# Substitutions in a nanobody against a clostridial protein

The target is a protein from Clostridia, or one domain of it, that is probably involved in Fe2+ transport.

Target sequence: MLKKGGIVLPLSMLPPGKKAVVVDIIGGESIRRRLIDMGIVRGVEILVVKNDVGPLIVGVGEMRFALGFGMAQKILVEEL

Starting nanobody: QVQLVESGGGLVQAGGSLRLSCAASGYTSSIYQMGWFRQAPGKEREGVAAMSMASGRTLYADSVKGRFTISRDKGKNTVYLQMDSLKPEDTATYYCAALRRLRSGSYIWQWGQGTQVTVSS

Predicted starting complex, target first:
Amino acid sequence: MLKKGGIVLPLSMLPPGKKAVVVDIIGGESIRRRLIDMGIVRGVEILVVKNDVGPLIVGVGEMRFALGFGMAQKILVEEL
Amino acid sequence: QVQLVESGGGLVQAGGSLRLSCAASGYTSSIYQMGWFRQAPGKEREGVAAMSMASGRTLYADSVKGRFTISRDKGKNTVYLQMDSLKPEDTATYYCAALRRLRSGSYIWQWGQGTQVTVSS
């Protein structure tokens, strides 16, 4: 568990292999609903599996999802 | 509302240095974090460096670690990005960003208008 005052960044900035907790989702209801369907809501732990060229590959529990860069930019996380 | 004013961009030869600054004004007590993003033509905007205003913790993109340093004036909402050992790959528009935390717990980005950095080989 990281200390208070940790760095909050878009998920798109998180290096591969890092874990983070969702602290907010920036966007309208359409984006929020799509992320909720993937289990991505405030308080959920996300693992960045791949973050190079193309979509990000992220893990939520045992599940893996591809996220477009634009969508990943809207997910704010705090690195663990 | 928060306003951000960047300065310090320009044209520099590879291996050179530049220092960017960003002064925040307005409702600055809401600022949780300040940092720098960049965007090159044809690429997505990417994070470069960030600093928590509460803790002073920093984070850097792997591509700039060891070459770029984010800092601030104590007691002020002005942050700097010292960019050393510049490479042509660092050519981009650099945006200052402030992450505001609302009383609700929600976050809002505030962006500057950007300053161009061009690194010639």
């Amino acid at each position: 568990m990281l200390k208070k005052g940790g760095i909050v960044l878009p998920l798109s900035m998180l290096p591969p292999g890092k874990k983070a907790v969702v602290v907010d989702i920036i966007g309208g209801e359409s984006i929020r609903r799509r992320l909720i369907d993937m289990g991505i809501v405030r308080g959920v732990e996300i693992l960045v599996v791949k973050n190079d060229v193309g979509p990000l590959i992220v893990g939520v529990g045992e599940m893996r999802f591809a996220l477009g860069f634009g969508m990943a930019q809207k997910i704010l996380v705090e690195e663990l | 509302q928060v306003q951000l004013v960047e300065s310090g961009g320009g044209l520099v030869q590879a291996g050179g240095s530049l220092r960017l600054s960003c002064a925040a004004s307005g409702y600055t007590s809401s600022i949780y974090q300040m940092g720098w993003f960049r965007q090159a033509p044809g690429k997505e905007r990417e994070g470069v460096a960030a600093m928590s205003m509460a803790s002073g913790r920093t984070l850097y993109a792997d591509s700039v670690k060891g070459r770029f340093t984010i800092s601030r004036d104590k007691g002020k909402n002005t942050v700097y990005l010292q960019m050393d050992s510049l490479k042509p790959e660092d050519t981009a528009t650099y945006y200052c960003a402030a992450l505001r935390r609302l009383r609700s717990g929600s976050y809002i980005w505030q962006w500057g208008q950007g300053t161009q950095v061009t690194v010639s080989s």

The site runs from the target's glycine-rich loop (K4, G5, G6) along a hydrophobic strand (I7 to P10) to M13, and takes in V23, D24, F69 and L76. The effects described here, structures and outcomes alike, are plausible computed predictions that have not been measured.

Substitutions are always in the binder. Each step is compared with the reference, the best design so far, which is initially the starting nanobody.

## Step 1: L99I/I108P

L99I/I108P is predicted to weaken binding greatly. In CDR3, L99 rests against target V8, while I108 makes no steady contact. The variant cannot be placed reliably. Proline may distort the loop, or isoleucine may fit V8 poorly.

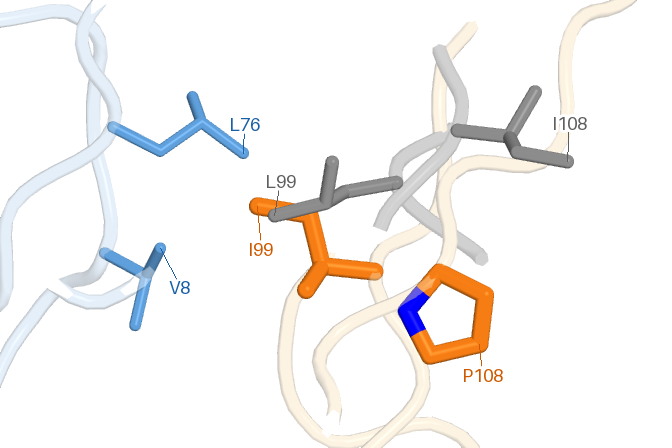
L99I/I108P near target V8 and L76, with old side chains gray, new ones orange and target residues blue. These views use one predicted model apiece and draw its polar contacts as dashes; a bond that most other predictions lack is treated as absent in the text.

## Step 2: S52L

S52L is expected to hurt binding. In CDR2, S52 hydrogen-bonds to the backbone of target G5; with leucine, the binding mode becomes uncertain. Leucine lacks the hydroxyl and may crowd the target's loop.

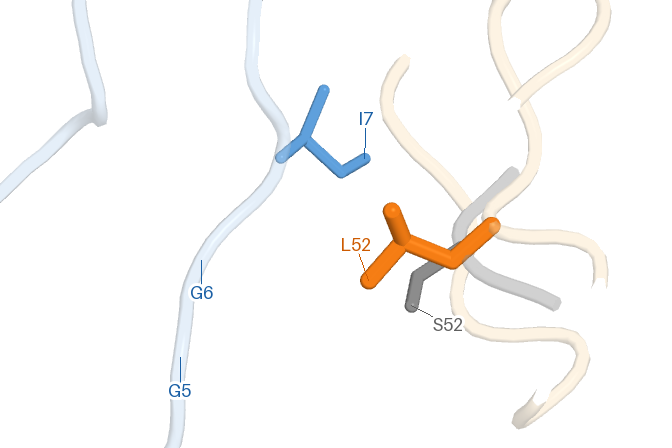
S52L beside target G5, G6 and I7.

## Step 3: T58F

T58F leaves predicted binding about the same. Both side chains at this CDR2 position only graze target I7, so the ring apparently finds nothing more to cover. The reference keeps threonine.

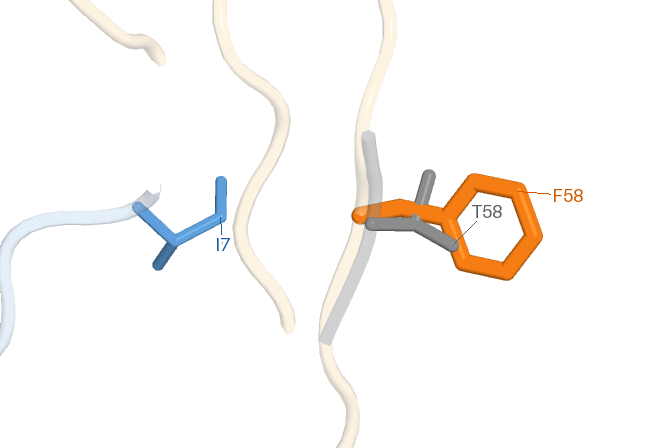
T58F near target I7.

## Step 4: L59P

L59P is predicted to destabilize the complex severely. Binder L59 lies against target I7, and the variant has no dependable placement. Proline probably gives up hydrophobic contact and may also strain the CDR2 backbone.

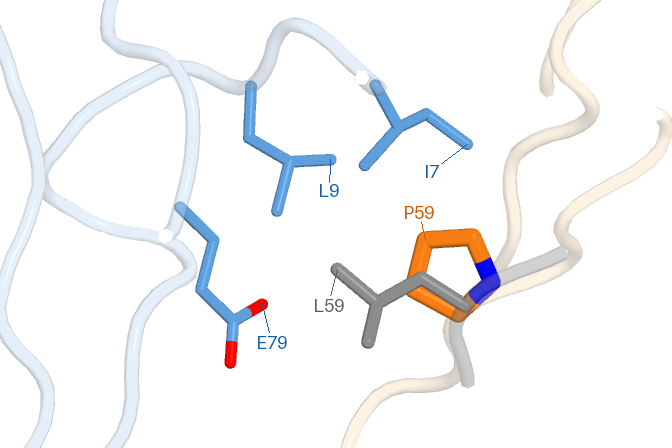
L59P with target I7, L9 and E79.

## Step 5: S55F/S106R

S55F/S106R is predicted to strengthen binding and becomes the reference. In CDR2, F55 stays against target G5 but loses serine's hydrogen bond to its backbone. In CDR3, S106 only brushes target D24 and R42, whereas R106 forms a salt bridge with D24, despite the positive charge of target R32 nearby. The bridge is a plausible source of the gain, though neither substitution is tested alone.

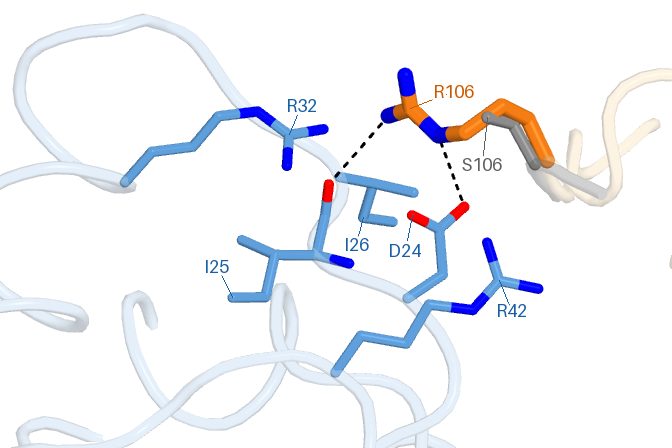
S106R among target D24, I25, I26, R32 and R42.

## Step 6: Y32F/R57T

With Y32F/R57T, predicted binding is much weaker. In CDR1, Y32 touches target G5 and V8 and hydrogen-bonds to the G6 backbone. In CDR2, R57 bonds to the target K4 backbone, close to the like charge of K3. No reliable arrangement emerges for the variant, perhaps because one or both hydrogen bonds are lost.

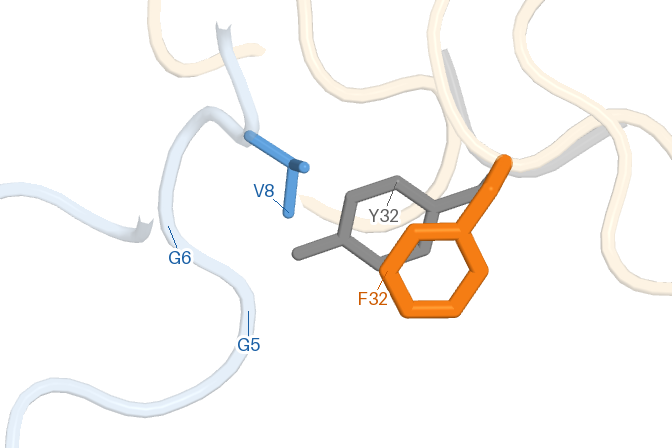
Y32F, laid onto the earlier design's pose, with target G5, G6 and V8.

## Step 7: F55L/R57V/L99I

F55L/R57V/L99I is expected to reduce affinity sharply. The replaced residues meet target G5, K4 and V8, respectively, and the new contacts cannot be assigned. L99I also features in step 1, which makes it a suspect without isolating it.

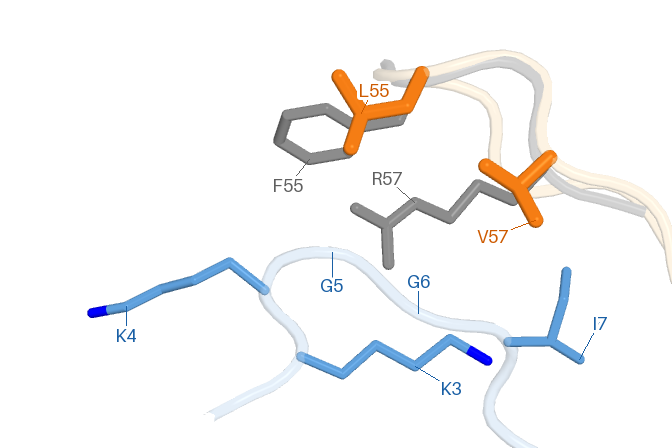
R57V and F55L, laid onto the earlier design's pose, along target K3 to I7.

## Step 8: G105Y

G105Y has little effect on predicted affinity and is not kept. In CDR3, G105 skims target R42. Tyrosine also reaches target V23 and D24, but only faintly, suggesting a position at the rim of the interface.

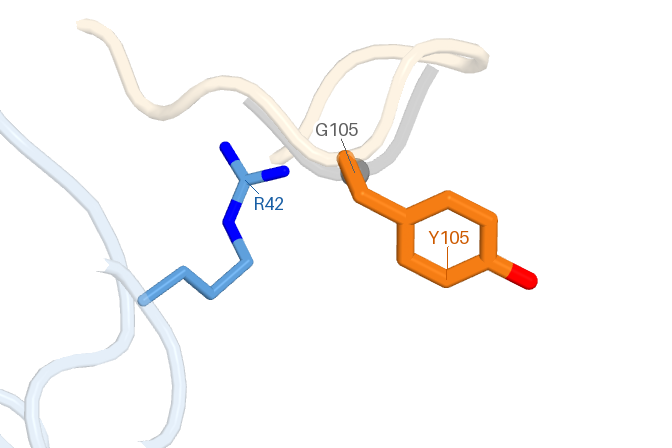
G105Y near target R42.

## Step 9: Y32V/F55Y

Y32V/F55Y is predicted to weaken binding greatly. The variant's placement is uncertain. Valine cannot reproduce tyrosine's side-chain hydrogen bonding near target G6 and probably falls short of G5 and V8. The hydroxyl added at binder position 55, beside target G5, may also contribute.

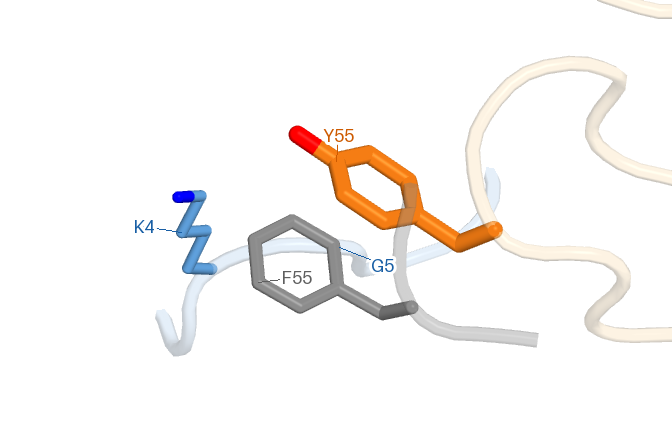
F55Y beside target K4 and G5.

## Step 10: S52T/G105N

S52T/G105N leaves predicted binding essentially unchanged, and the reference stands. Binder S52 only lightly meets target G5 and I7 in this reference. Threonine settles against I7 while binder A50 loses that contact, possibly an even trade. Unlike leucine, threonine remains small and polar. Binder N105 merely skirts target V23, D24 and R42.

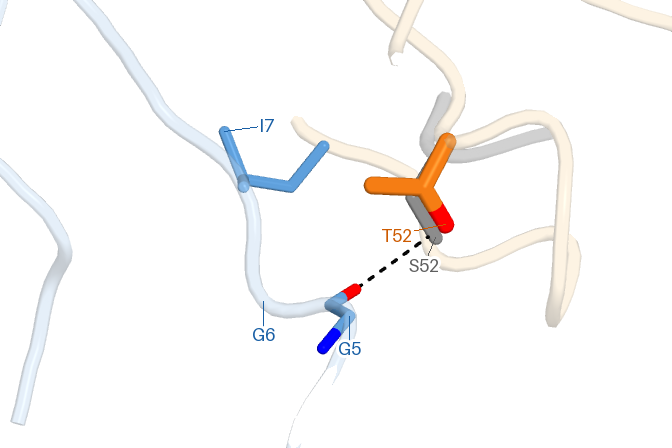
S52T beside target G5, G6 and I7.

## Step 11: M51L

M51L is expected neither to help nor to hurt, and is not carried forward. Both side chains at this CDR2 position make only marginal contact with target I7.

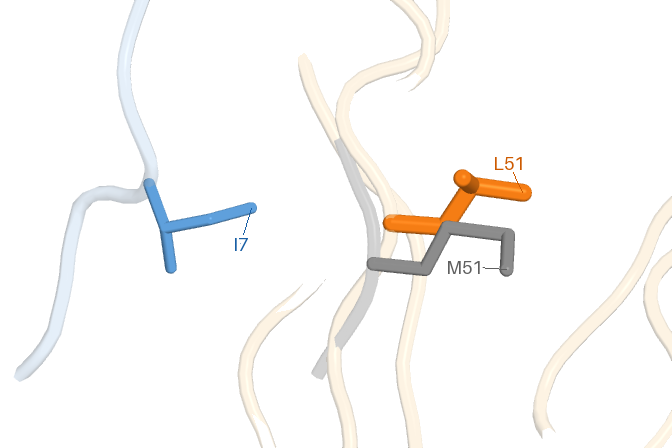
M51L near target I7.

## Step 12: L59F

L59F is expected to enhance affinity greatly and becomes the reference. Leucine here contacts target I7 and L9; phenylalanine keeps both and extends to M13. The broader ring probably buries more of this hydrophobic patch between strand and helix. As the only substitution, it can be credited with the gain.

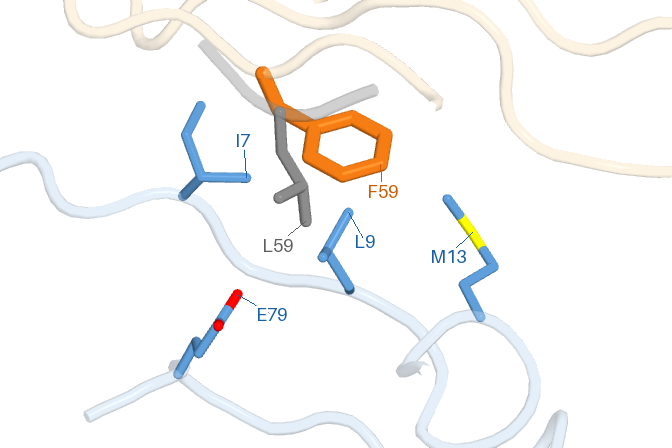
L59F with target I7, L9, M13 and E79.

## Step 13: R57G/F59Y/Y107W

R57G/F59Y/Y107W is predicted to destabilize the complex. Glycine loses arginine's hydrogen bond to the target K4 backbone and most of its contact with G5. Binder Y32 and S52 also let go of G5. Binder Y59 retains its hydrophobic partners, while W107 and Y32 gain target L2. A looser hold on the target's loop may outweigh that addition, although any of the substitutions could be responsible.

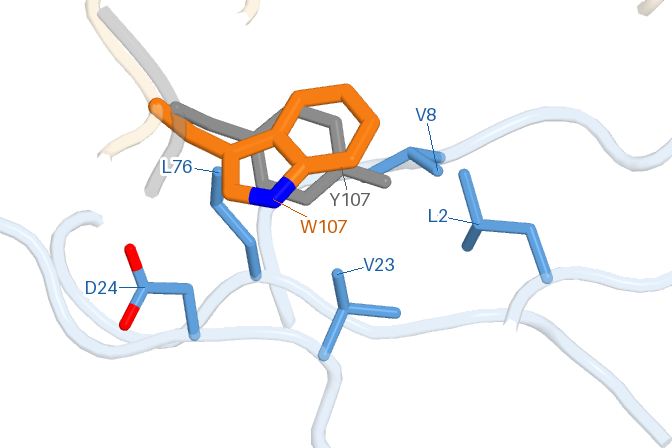
Y107W among target L2, V8, V23, D24 and L76.

## Step 14: F55W/Y107T

For F55W/Y107T, predicted binding is far weaker. In CDR3, Y107 spans target V8, V23, D24 and L76, while binder F55 lies on target K4 and G5. The variant has no trustworthy binding mode. Threonine is probably too small to replace the ring, and tryptophan could crowd the target's loop.

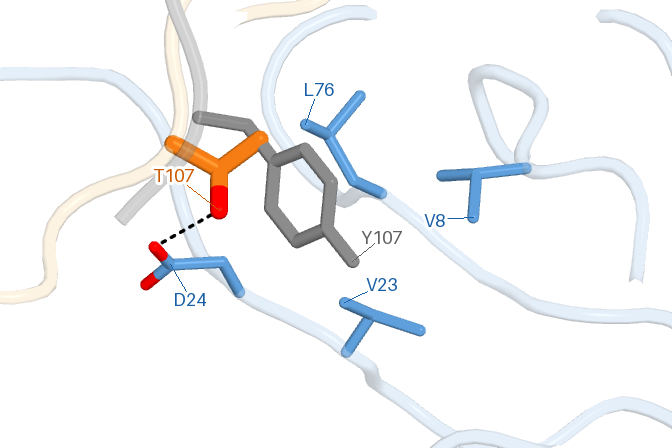
Y107T with target V8, V23, D24 and L76.

## Step 15: A54S

A54S makes no appreciable difference to predicted binding and is not kept. Neither residue at this CDR2 position steadily touches the target. Binder R106 gains packing against target D24, without evident benefit.

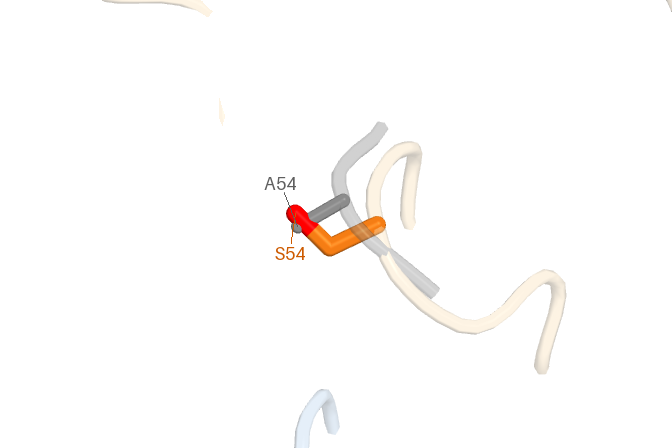
A54S, with no target residue close enough to be drawn.

## Step 16: S52Y/F59L/G105D

S52Y/F59L/G105D is expected to hurt binding badly. The new contacts are uncertain, but F59L reverses the favorable change that reached target M13. Tyrosine may also be too bulky where binder S52 bonds to target G5, and aspartate could be repelled by target D24.

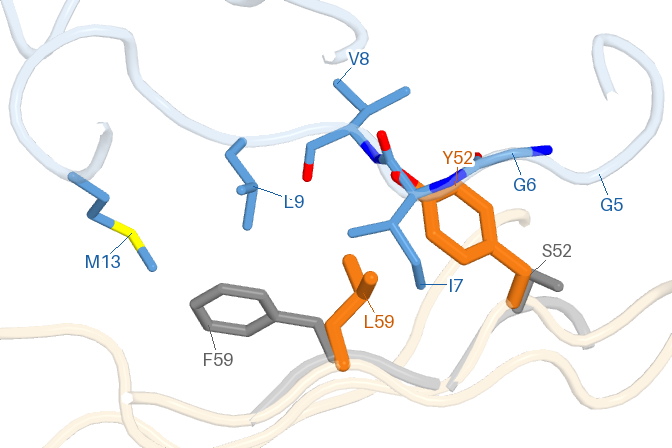
F59L and S52Y, laid onto the earlier design's pose, with target G5 to L9 and M13.

## Step 17: R100K/Y107F/W109Y

R100K/Y107F/W109Y is predicted to stabilize the complex and becomes the reference. Binder F107 exchanges target V23 for L2, keeping V8, L76 and D24, including the backbone hydrogen bond to D24. Binder position 109 moves from target P10 and L76 to I26, while position 100 has no steady contact either way.

The framework adjusts too: F37 shifts from target M13 to P10, and R45 gains a backbone hydrogen bond to target Q73. Binder Y32 trades target G5 for L2, and binder R57 loses its bond to target K4. The smaller ring at 109 may allow this resettling, but the individual effects are unresolved.

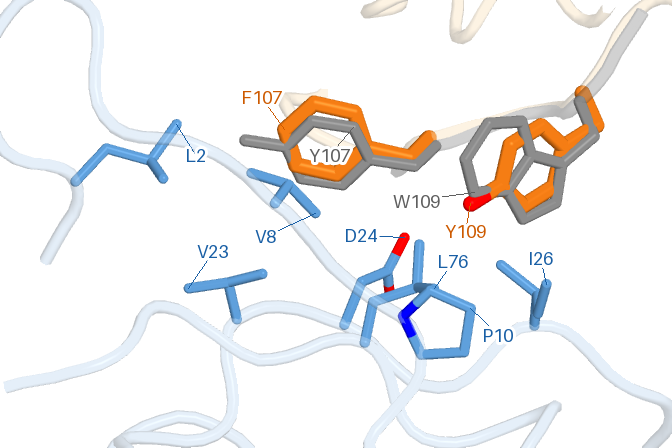
Y107F and W109Y with target L2, V8, P10, V23, D24, I26 and L76.

## Step 18: Q33N/F55S/R57E

Q33N/F55S/R57E leaves expected affinity about level and is not adopted. In CDR1, N33 keeps glutamine's contact with target I7 and its hydrogen bond to the V8 backbone, though it loses the packing against V8. Binder E57, like arginine, lies against I7. Binder S55 gives up target K4 but regains the bond to G5, perhaps offsetting the loss of binder Y32's bond to target G6.

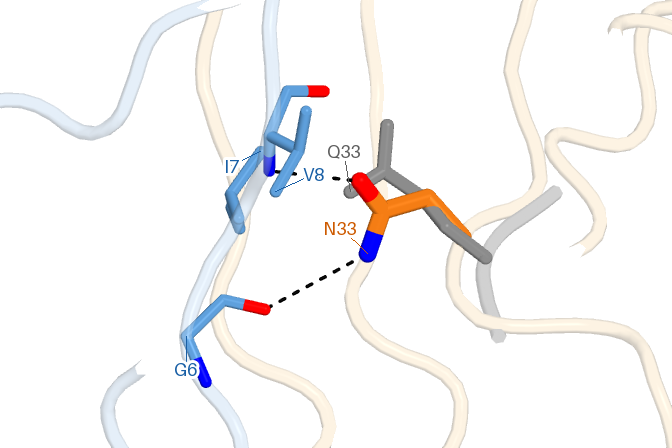
Q33N beside target G6, I7 and V8.

## Step 19: R106E/Y109R

R106E/Y109R is predicted to weaken binding greatly. Binder R106 forms a salt bridge with target D24 and bonds to the I25 backbone; glutamate makes no steady contact, plausibly because D24 repels it. Binder position 109 leaves target I26 for a salt bridge with E79, and the nanobody sits differently. The new bridge evidently does not compensate.

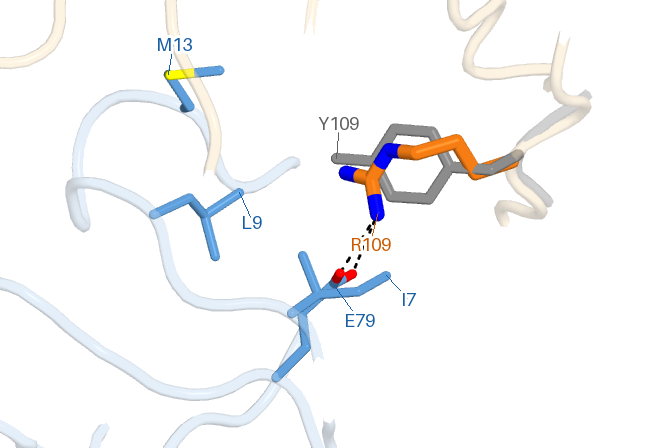
Y109R, with the old binder laid onto the new pose, near target I7, L9, M13 and E79.

## The resulting design

The best design is the reference from step 17, carrying S55F/L59F/R100K/S106R/Y107F/W109Y. Its predicted binding is far stronger than the starting nanobody's, and its interface is modelled with confidence.

Final sequence: QVQLVESGGGLVQAGGSLRLSCAASGYTSSIYQMGWFRQAPGKEREGVAAMSMAFGRTFYADSVKGRFTISRDKGKNTVYLQMDSLKPEDTATYYCAALKRLRSGRFIYQWGQGTQVTVSS

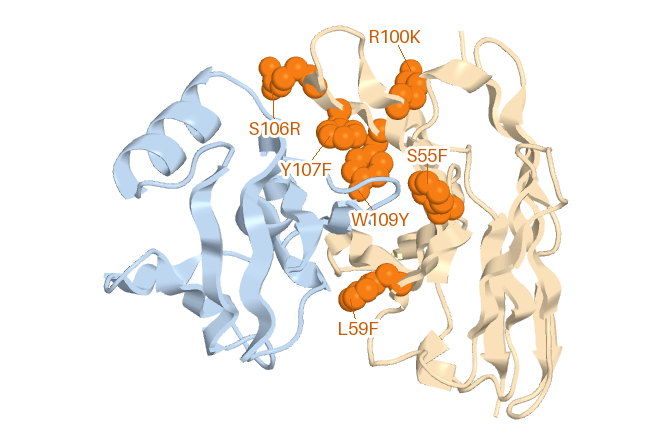
The final complex, with the target pale blue, the binder pale orange and side chains that differ from the start as orange spheres.

## What this target wants from a binder

The predictions favor aromatic cover for the target's hydrophobic strand. The clearest case is phenylalanine at binder position 59, finally lying over target I7, L9, M13 and L14. They also favor phenylalanine or tyrosine at 107, against target V8 and L76, and arginine at 106, facing target D24. An aromatic residue at 109, tyrosine at 32 and leucine at 99 appear worth keeping. Apart from position 59, these preferences rest on combined substitutions.

Along the target's exposed backbone, the predictions favor a small hydroxyl side chain at binder position 52 and accept either amide at 33. Binder positions 51, 54, 58 and 105 tolerate some change with little gain, while 55 and 57 can vary in some combinations.

The changes to avoid are proline at 59 and bulk at 52. Less certainly, the predictions also disfavor proline at 108, a small residue at 107, replacing tyrosine at 32, and a negative charge at 106.